# Tuning a nanobody against (R)-2-hydroxyglutarate dehydrogenase

The starting design is a 121-residue nanobody (VHH), modelled against a surface made mostly of loops on (R)-2-hydroxyglutarate dehydrogenase (hgdH) from Acidaminococcus fermentans. All structures and binding effects here are computed, not measured.

Target sequence: MKVLCYGVRDVELPIFEACNKEFGYDIKCVPDYLNTKETAEMAAGFDAVILRGNCFANKQNLDIYKKLGVKYILTRTAGTDHIDKEYAKELGFPMAFVPRYSPNAIAELAVTQAMMLLRHTAYTTSRTAKKNFKVDAFMFSKEVRNCTVGVVGLGRIGRVAAQIFHGMGATVIGEDVFEIKGIEDYCTQVSLDEVLEKSDIITIHAPYIKENGAVVTRDFLKKMKDGAILVNCARGQLVDTEAVIEAVESGKLGGYGCDVLDGEASVFGKDLEGQKLENPLFEKLVDLYPRVLITPHLGSYTDEAVKNMVEVSYQNLKDLAETGDCPNKIK

Starting nanobody: QVQLQESGGGLVQPGSSLRLSCAASGFDFSYTAMAWVRQAPGKGPEWVSSISHSGTKTWYATSVKGRFSISRDNPSKTLYLQMNSLRPEDSAVYYCARMWRVPEYYTYDYRGQGTQVTVSS

Modelled complex:
């Protein structure tokens, strides 16, 4: 079985190779994404492809794959919107995805950003990197054990974040559209209004529902405690970026951390040092450092997350090839 | 056994109101987020509205926002949809549904007979 793996970075190569020891595929890993006719044609002579979210299995590229004799389409992502699923089914492509990879990876990044904002470590270390060791009033911090942490969305990732903050001594409250059982030892489930009114730190772990738009709106921010910290490592569309900028500028938010931006493809993955950003909201966000912390979609860029994505993708391919079905089949 | 029984539909004129009900049994209703889904003849199912387990958070399809109101009564295990300012395009069979979480979105589990709403002059 010959497998072409798109969007593979050099640091990930050892993981792809190690995971393959149990499967024995003939793998080729390329840094390119499936985004042009030329990158689709790279699959010539391959039986299967493993995609990432920046790969576009649109009608043109699926037609090329069909002509080239590609049989299986795998994606090492939980999201599948980059695949034209109906057209792929018409062409007879079995497809599979990775529904879960590492809730800890994303939760840890959210906790890290919250703690950096709470303790002012980005501000302080950026100054000491320039040999400025003066202590000032901006460095004065509240200890997390004296904070209430609000978790919006108590799925797998939100529950891990709640557990970590609880382990640090915080009072943890959370909101979800479902009643979540088995969390009583580390989190009190409350209404969204109570999360907004009581929390010193809010971390967002909810799914995005396109029809409802952003969760973090001007009204959401208005209801938050003055000087509270907000973190979004879930989906960029959950947050009204302009509203957040206004809230940071006014001091309503004491800090904002994110690993995602609505429209992030225009900047993430690129070296734009010394250049003005095309999106003026992103330009403003960058200028608000260190009150705003931006990581460029790194939530799943960890050893365990990549290992899981790769192992599950290899297993999905094995299951599809041997039985025509798998637990993670895209239906 | 999970059961969802919809009622309250009928034939009405444009601009009228109807209140749909759904009696639920066989699952932990008070823990579960709920939804209304509708299906017009010859079309696929269309999500209409959802409500959180406690009833404190609601959301609506753009086509019905401002006209429809979802509510629930957890002691009686009943879901409601108040439909105001009805339009001919609201004509459909309306189904009560349980919501399920999957990694990036919600999906809907409906299994009742539905209740027919017909809006015509």
């Amino acid at each position: 079985m010959k497998v072409l793996c798109y969007g593979v970075r050099d640091v990930e190569l050892p993981i792809f190779e190690a995971c393959n020891k149990e499967f024995g595929y003939d793998i080729k890993c390329v840094p390119d994404y499936l985004n042009t006719k030329e990158t689709a044609e790279m699959a010539a002579g391959f039986d299967a492809v493993i995609l990432r979210g920046n790969c576009f299995a649109n009608k043109q590229n699926l037609d090329i794959y069909k002509k080239l004799g590609v049989k299986y389409i795998l994606t090492r992502t939980a999201g599948t919107d980059h695949i034209d699923k109906e057209y792929a089914k018409e062409l007879g492509f079995p497809m599979a995805f990775v529904p879960r990879y590492s809730p800890n990876a994303i939760a840890e990044l959210a906790v890290t950003q919250a703690m950096m904002l709470l303790r002012h470590t980005a501000y302080t270390t950026s100054r000491t990197a320039k040999k400025n060791f003066k202590v000032d009033a901006f460095m004065f911090s509240k200890e997390v054990r004296n904070c209430t942490v609000g978790v919006v969305g108590l799925g797998r990732i939100g529950r891990v974040a709640a557990q970590i903050f609880h382990g640090m001594g915080a009072t943890v409250i959370g909101e979800d559209v479902f009643e979540i059982k088995g969390i009583e030892d580390y989190c009190t489930q409350v209404s969204l209004d109570e999360v907004l009114e009581k929390s010193d730190i809010i971390t967002i772990h909810a799914p995005y529902i396109k029809e409802n738009g952003a969760v973090v709106t001007r009204d959401f921010l208005k209801k938050m405690k003055d000087g509270a910290i907000l973190v979004n490592c879930a989906r960029g569309q959950l947050v009204d970026t302009e509203a957040v900028i206004e809230a940071v500028e006014s001091g309503k938010l004491g800090g904002y951390g994110c690993d995602v931006l609505d429209g992030e493809a225009s900047v993430f993955g690129k070296d734009l040092e010394g250049q003005k950003l095309e999106n003026p909201l992103f330009e403003k966000l960058v200028d608000l450092y260190p009150r705003v912390l931006i990581t460029p979609h790194l939530g799943s860029y960890t050893d365990e997350a990549v290992k899981n994505m790769v192992e599950v993708s290899y297993q999905n391919l094995k299951d599809l090839a041997e039985t025509g079905d798998c637990p993670n089949k895209i239906k | 056994q999970v059961q969802l029984q919809e009622s309250g539909g009928g034939l009405v004129q444009p601009g009228s109101s109807l209140r749909l009900s759904c009696a639920a049994s066989g699952f932990d209703f008070s823990y579960t987020a709920m939804a209304w889904v509708r299906q017009a003849p010859g079309k696929g199912p269309e999500w209409v509205s959802s409500i959180s387990h406690s009833g404190t958070k609601t959301w609506y399809a753009t086509s019905v926002k401002g006209r429809f109101s979802i509510s629930r009564d957890n002691p009686s295990k009943t879901l409601y949809l108040q439909m105001n300012s009805l339009r001919p395009e609201d004509s459909a069979v309306y189904y009560c549904a349980r919501m399920w979480r999957v990694p990036e979105y919600y999906t809907y589990d409906y299994r009742g007979q539905g209740t027919q709403v017909t809006v015509s002059s």

Residues are numbered sequentially along each chain, without an antibody numbering scheme. The nanobody gathers around two hydrophobic target residues, Val177 and Phe178. Its Ala33 and Tyr106 touch both, Ser52 and Trp59 rest against the valine, and Met99 and Arg101 lie against the phenylalanine.

Binder residues His53 and Tyr31 make backbone-to-backbone hydrogen bonds with target Val177 and Glu179, respectively, while Arg101 forms a salt bridge with target Asp176. Elsewhere, binder Trp47 meets target Glu211, and binder Pro103 and Glu104 reach target Pro99, Ala78 and Gly79.

Each variant is built on the current lead, the best design so far, and compared with it.

## 1. Thr32Trp

With Thr32Trp in CDR1, predicted binding goes down. The original threonine only grazes target Phe178. With tryptophan there, the model gives no reliable placement for the nanobody, so the new contacts cannot be read. The large indole may be hard to accommodate. The starting design remains the current lead.

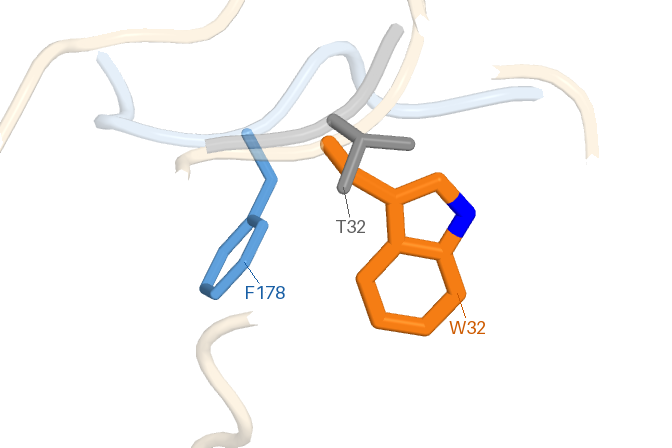
Thr32Trp beside target Phe178, with the old side chain in gray, the new one in orange and the target in blue. Dashes in these pictures mark polar contacts in a single prediction; the discussion ignores those that don't recur across predictions.

## 2. Thr32Tyr/Trp100Ile

Following Thr32Tyr/Trp100Ile, modelled binding to the target is enhanced. In CDR1, Tyr32 settles against target Phe178, which threonine hardly reached. In CDR3, Ile100 brushes that ring as lightly as tryptophan did.

The new aromatic contact is a plausible explanation, with tyrosine perhaps fitting where the bulkier Trp32 does not. Because the mutations arrive together, however, neither can take the credit alone. Both are carried forward.

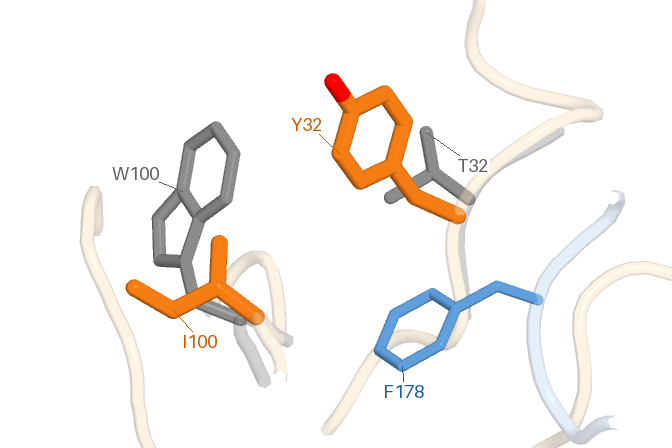
Thr32Tyr/Trp100Ile with target Phe178.

## 3. Tyr32Thr/His53Asn

Introducing Tyr32Thr/His53Asn is predicted to lower binding sharply. In the current lead, Tyr32 leans on target Phe178, while His53 in CDR2 touches target Val177, Phe178 and Glu179 and makes its backbone hydrogen bond.

The variant has no dependable pose. Asparagine could in principle keep a backbone bond, so the loss of two rings from this loop is a likelier cause, though their shares cannot be separated. Neither mutation is kept.

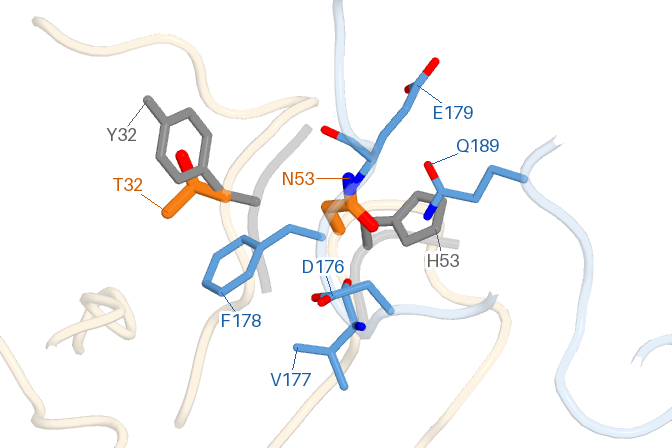
Tyr32Thr/His53Asn with target Asp176, Val177, Phe178, Glu179 and Gln189.

## 4. Tyr32Thr/Met99Gln

Against the target, the Tyr32Thr/Met99Gln variant is expected to perform far worse than the current lead. Tyr32 and the CDR3 residue Met99 both cover target Phe178 beforehand, and afterwards the binding geometry is uncertain. Glutamine is about as long as methionine but ends in a polar amide, so the pair of mutations probably strips nonpolar cover from the ring. The current lead stands.

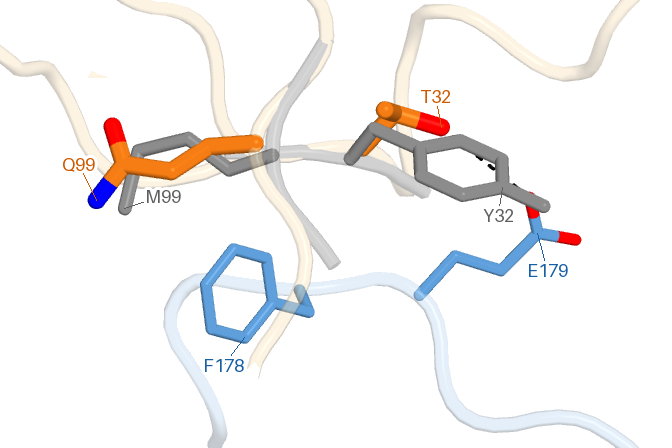
Tyr32Thr/Met99Gln with target Phe178 and Glu179, the old binder laid onto the new pose.

## 5. Tyr32Thr/Ala33Ser

The binder bearing Tyr32Thr/Ala33Ser is predicted to engage the target far less tightly than the current lead does. The methyl group of Ala33 in CDR1 normally nestles against target Val177 and Phe178, where a serine hydroxyl may be poorly suited. No trustworthy pose emerges to check this.

Variants 3, 4 and 5 all remove Tyr32, so that shared change could account for much of each decline. These mutations are also dropped.

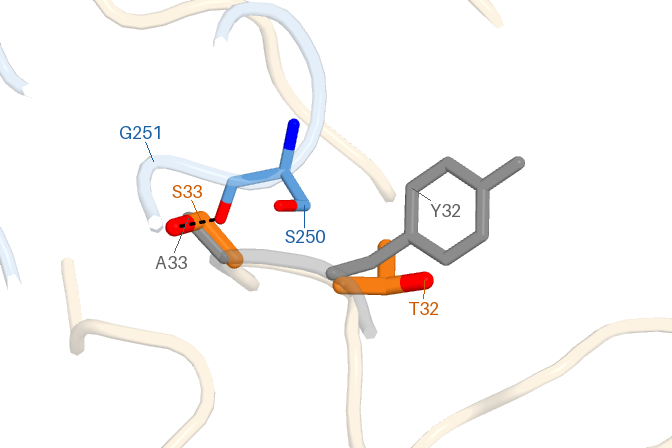
Tyr32Thr/Ala33Ser with target Ser250 and Gly251, the old binder laid onto the new pose.

## 6. Ala33Val

After Ala33Val, the computed affinity is about the same. Valine keeps alanine's contacts with target Val177 and Phe178, suggesting room for a slightly larger nonpolar group.

Other contacts shift. Binder Lys57 gains a salt bridge with target Glu175 and Pro103 reaches target Phe97, while Met99 leaves target Phe178 and Arg101 leaves target Gly155. These gains and losses may cancel. The current lead keeps alanine.

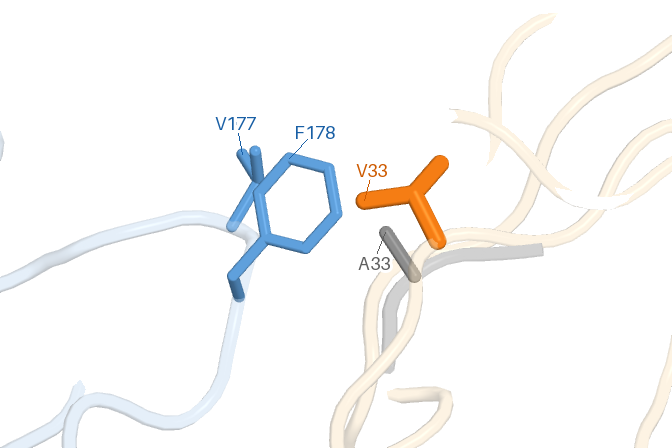
Ala33Val with target Val177 and Phe178.

## 7. Tyr105Ser

With Tyr105Ser in CDR3, predicted binding goes up by a large margin. Tyrosine only skims target Pro207, and serine makes similarly faint contact with target Pro207 and Ile209. Elsewhere, binder Lys57 gains the salt bridge with target Glu175, and Glu104 stops resting against target Gly79.

The local contacts do not explain so large a gain. A smaller side chain may let the nanobody seat differently in this sequence background. Ser105 joins the current lead.

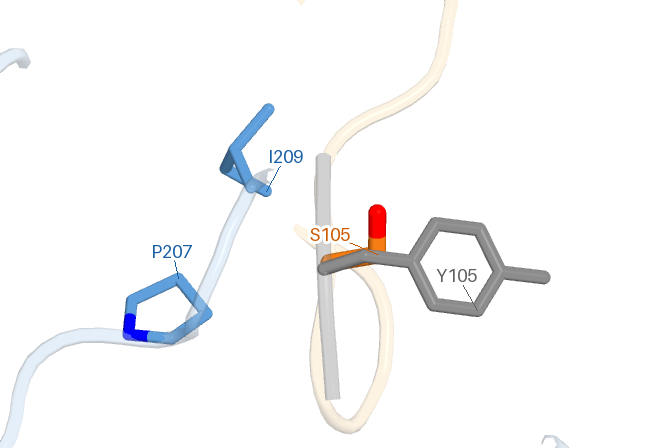
Tyr105Ser with target Pro207 and Ile209.

## 8. Lys57His

Following Lys57His in CDR2, modelled binding is essentially unaltered. Histidine, shorter and mostly uncharged, gives up the salt bridge with target Glu175 and just brushes target Leu192. Binder His53 gains a hydrogen bond to target Gln189, while Arg101 loses contact with target Gly155. Either the new bond compensates or the lysine's bridge is worth little alone. Lys57 stays in the current lead.

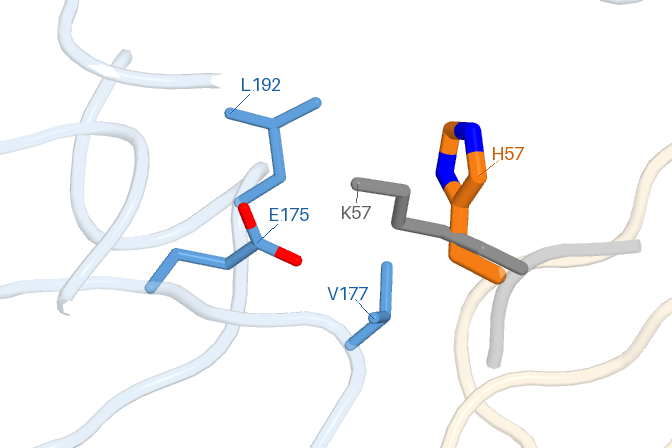
Lys57His with target Glu175, Val177 and Leu192.

## 9. Ala33Tyr

Introducing Ala33Tyr is predicted to lower binding greatly. Alanine sits directly against target Val177 and Phe178, and with tyrosine the model cannot settle on a bound arrangement. Since valine is tolerated, the likely problem is size: a phenol ring may crowd the middle of the interface. Ala33 is retained.

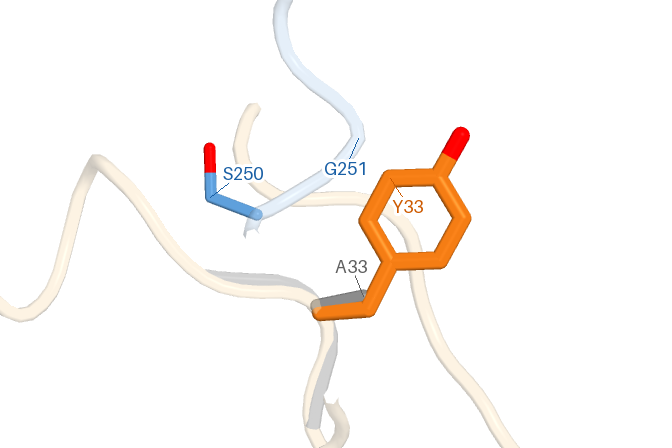
Ala33Tyr with target Ser250 and Gly251, the old binder laid onto the new pose.

## 10. Glu104Asp

The Glu104Asp variant is expected to perform on par with the current lead. In that lead, Glu104 in CDR3 touches target Ala78 and forms a salt bridge with target Arg235. Aspartate, one methylene shorter, loses the first contact but keeps the bridge. The extra length therefore seems dispensable while the charge pair survives. The mutation is not carried forward.

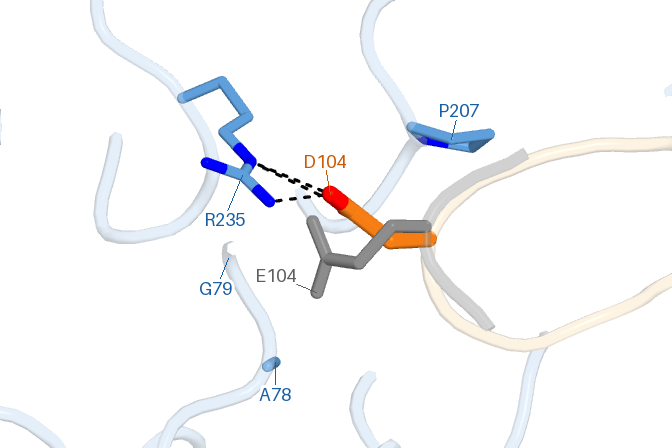
Glu104Asp with target Ala78, Gly79, Pro207 and Arg235.

## 11. Lys57Arg

The binder bearing Lys57Arg is predicted to engage the target slightly more tightly than the current lead does. Arginine preserves the salt bridge with target Glu175 and also lies against target Leu192. Its longer reach and flat guanidinium group plausibly add contact surface without sacrificing charge. Arg57 enters the current lead.

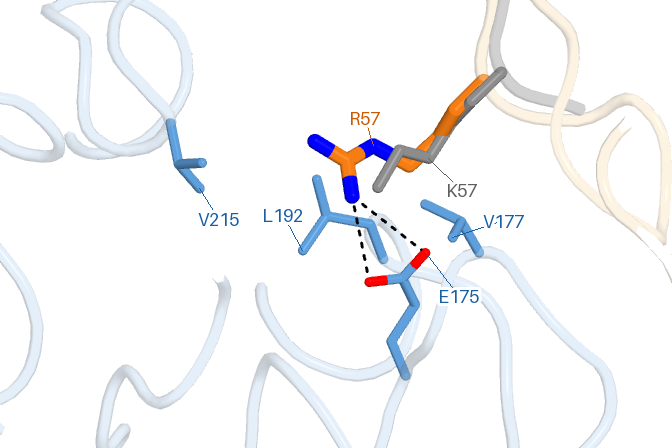
Lys57Arg with target Glu175, Val177, Leu192 and Val215.

## 12. Ser52Phe

After Ser52Phe in CDR2, the computed affinity is lower. Serine touches only target Val177, whereas phenylalanine spreads across target Glu175, Asp176 and Val177. However, binder Ala33 and Trp59 both lose contact with that valine, and Arg57 comes away from target Leu192.

The ring appears to win its contacts by displacing its neighbours, which shows why a mutation must be judged across the whole interface. Ser52 stays.

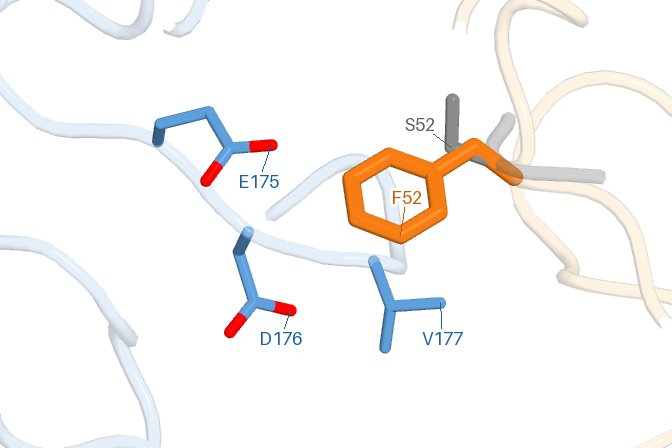
Ser52Phe with target Glu175, Asp176 and Val177.

## 13. His53Phe

With His53Phe, predicted binding stays roughly where it is. Phenylalanine keeps the backbone hydrogen bond to target Val177 and the contacts with target Val177, Phe178 and Glu179, and adds one with target Gln189. Binder Glu104 regains target Gly79, but Arg101 now sits near target Arg159, a potentially repulsive pairing.

Either ring seems adequate at this CDR2 position, so histidine's nitrogens appear unnecessary. The current lead keeps His53.

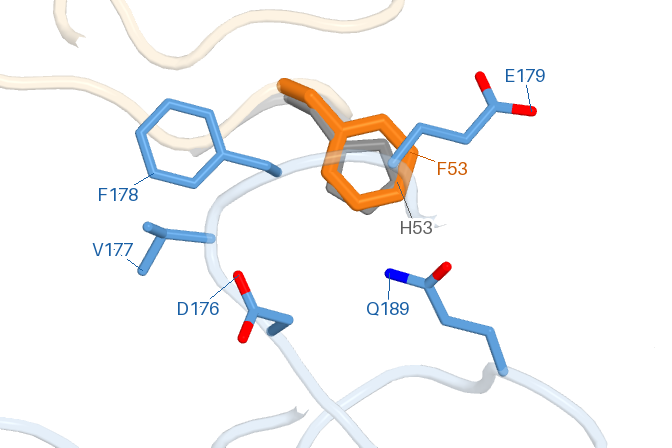
His53Phe with target Asp176, Val177, Phe178, Glu179 and Gln189.

## 14. Ser105Tyr

Following Ser105Tyr, modelled binding is much the same. Both side chains only graze target Pro207 and Ile209. Binder Arg57 fits more closely against target Glu175, while Pro103 loses target Phe97.

This reverses the mutation of variant 7 without undoing its large gain. The backgrounds differ only in having arginine or lysine at binder position 57, so the benefit of serine may depend on that residue, although the contacts do not establish how. Ser105 is retained.

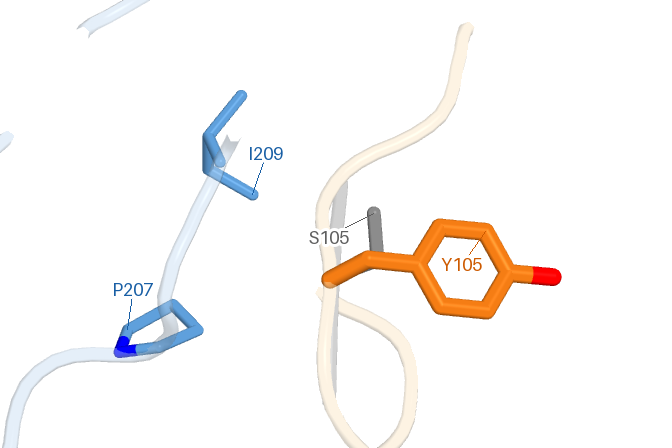
Ser105Tyr with target Pro207 and Ile209.

## What the target wants from a binder

The best design overall is variant 11, which carries Thr32Tyr/Lys57Arg/Trp100Ile/Tyr105Ser. It is predicted to bind far better than the starting design, and its interface is modelled with confidence.

Final nanobody: QVQLQESGGGLVQPGSSLRLSCAASGFDFSYYAMAWVRQAPGKGPEWVSSISHSGTRTWYATSVKGRFSISRDNPSKTLYLQMNSLRPEDSAVYYCARMIRVPESYTYDYRGQGTQVTVSS

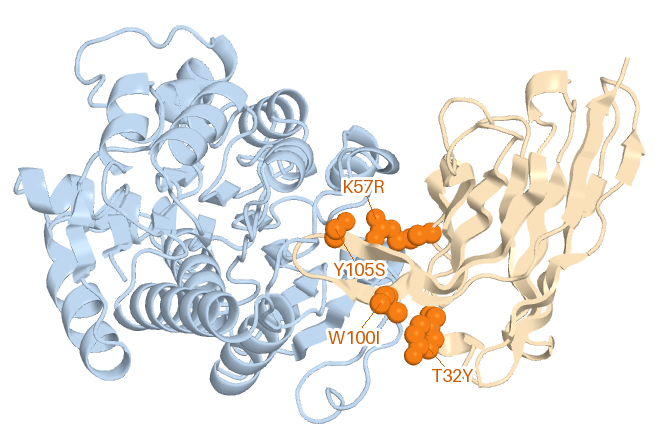
The whole final complex, with the target in pale blue, the binder in pale orange and the side chains that differ from the start as orange spheres.

The predictions favor a close, largely nonpolar fit around target Val177 and Phe178. The binder supplies it through Tyr32, Trp59, Met99 and Tyr106, with histidine or phenylalanine at position 53. Support for Tyr32 and Met99 comes from paired mutations, and for Trp59 and Tyr106 from contacts alone. Backbone hydrogen bonds from binder positions 31 and 53 hold the same target loop.

Around this core, the favored design matches charges: binder Arg57 with target Glu175, binder Arg101 with target Asp176, and binder Glu104 with target Arg235. Arginine has only a slight edge over lysine at 57, and aspartate serves about as well at 104. Serine at 105 is favored in one background and neutral in another.

The predictions also favor small side chains where the binder presses closest, with alanine or valine at 33 and serine at 52. They argue against tyrosine at 33, phenylalanine at 52 and tryptophan at 32, and against removing Tyr32 together with another residue that touches target Phe178.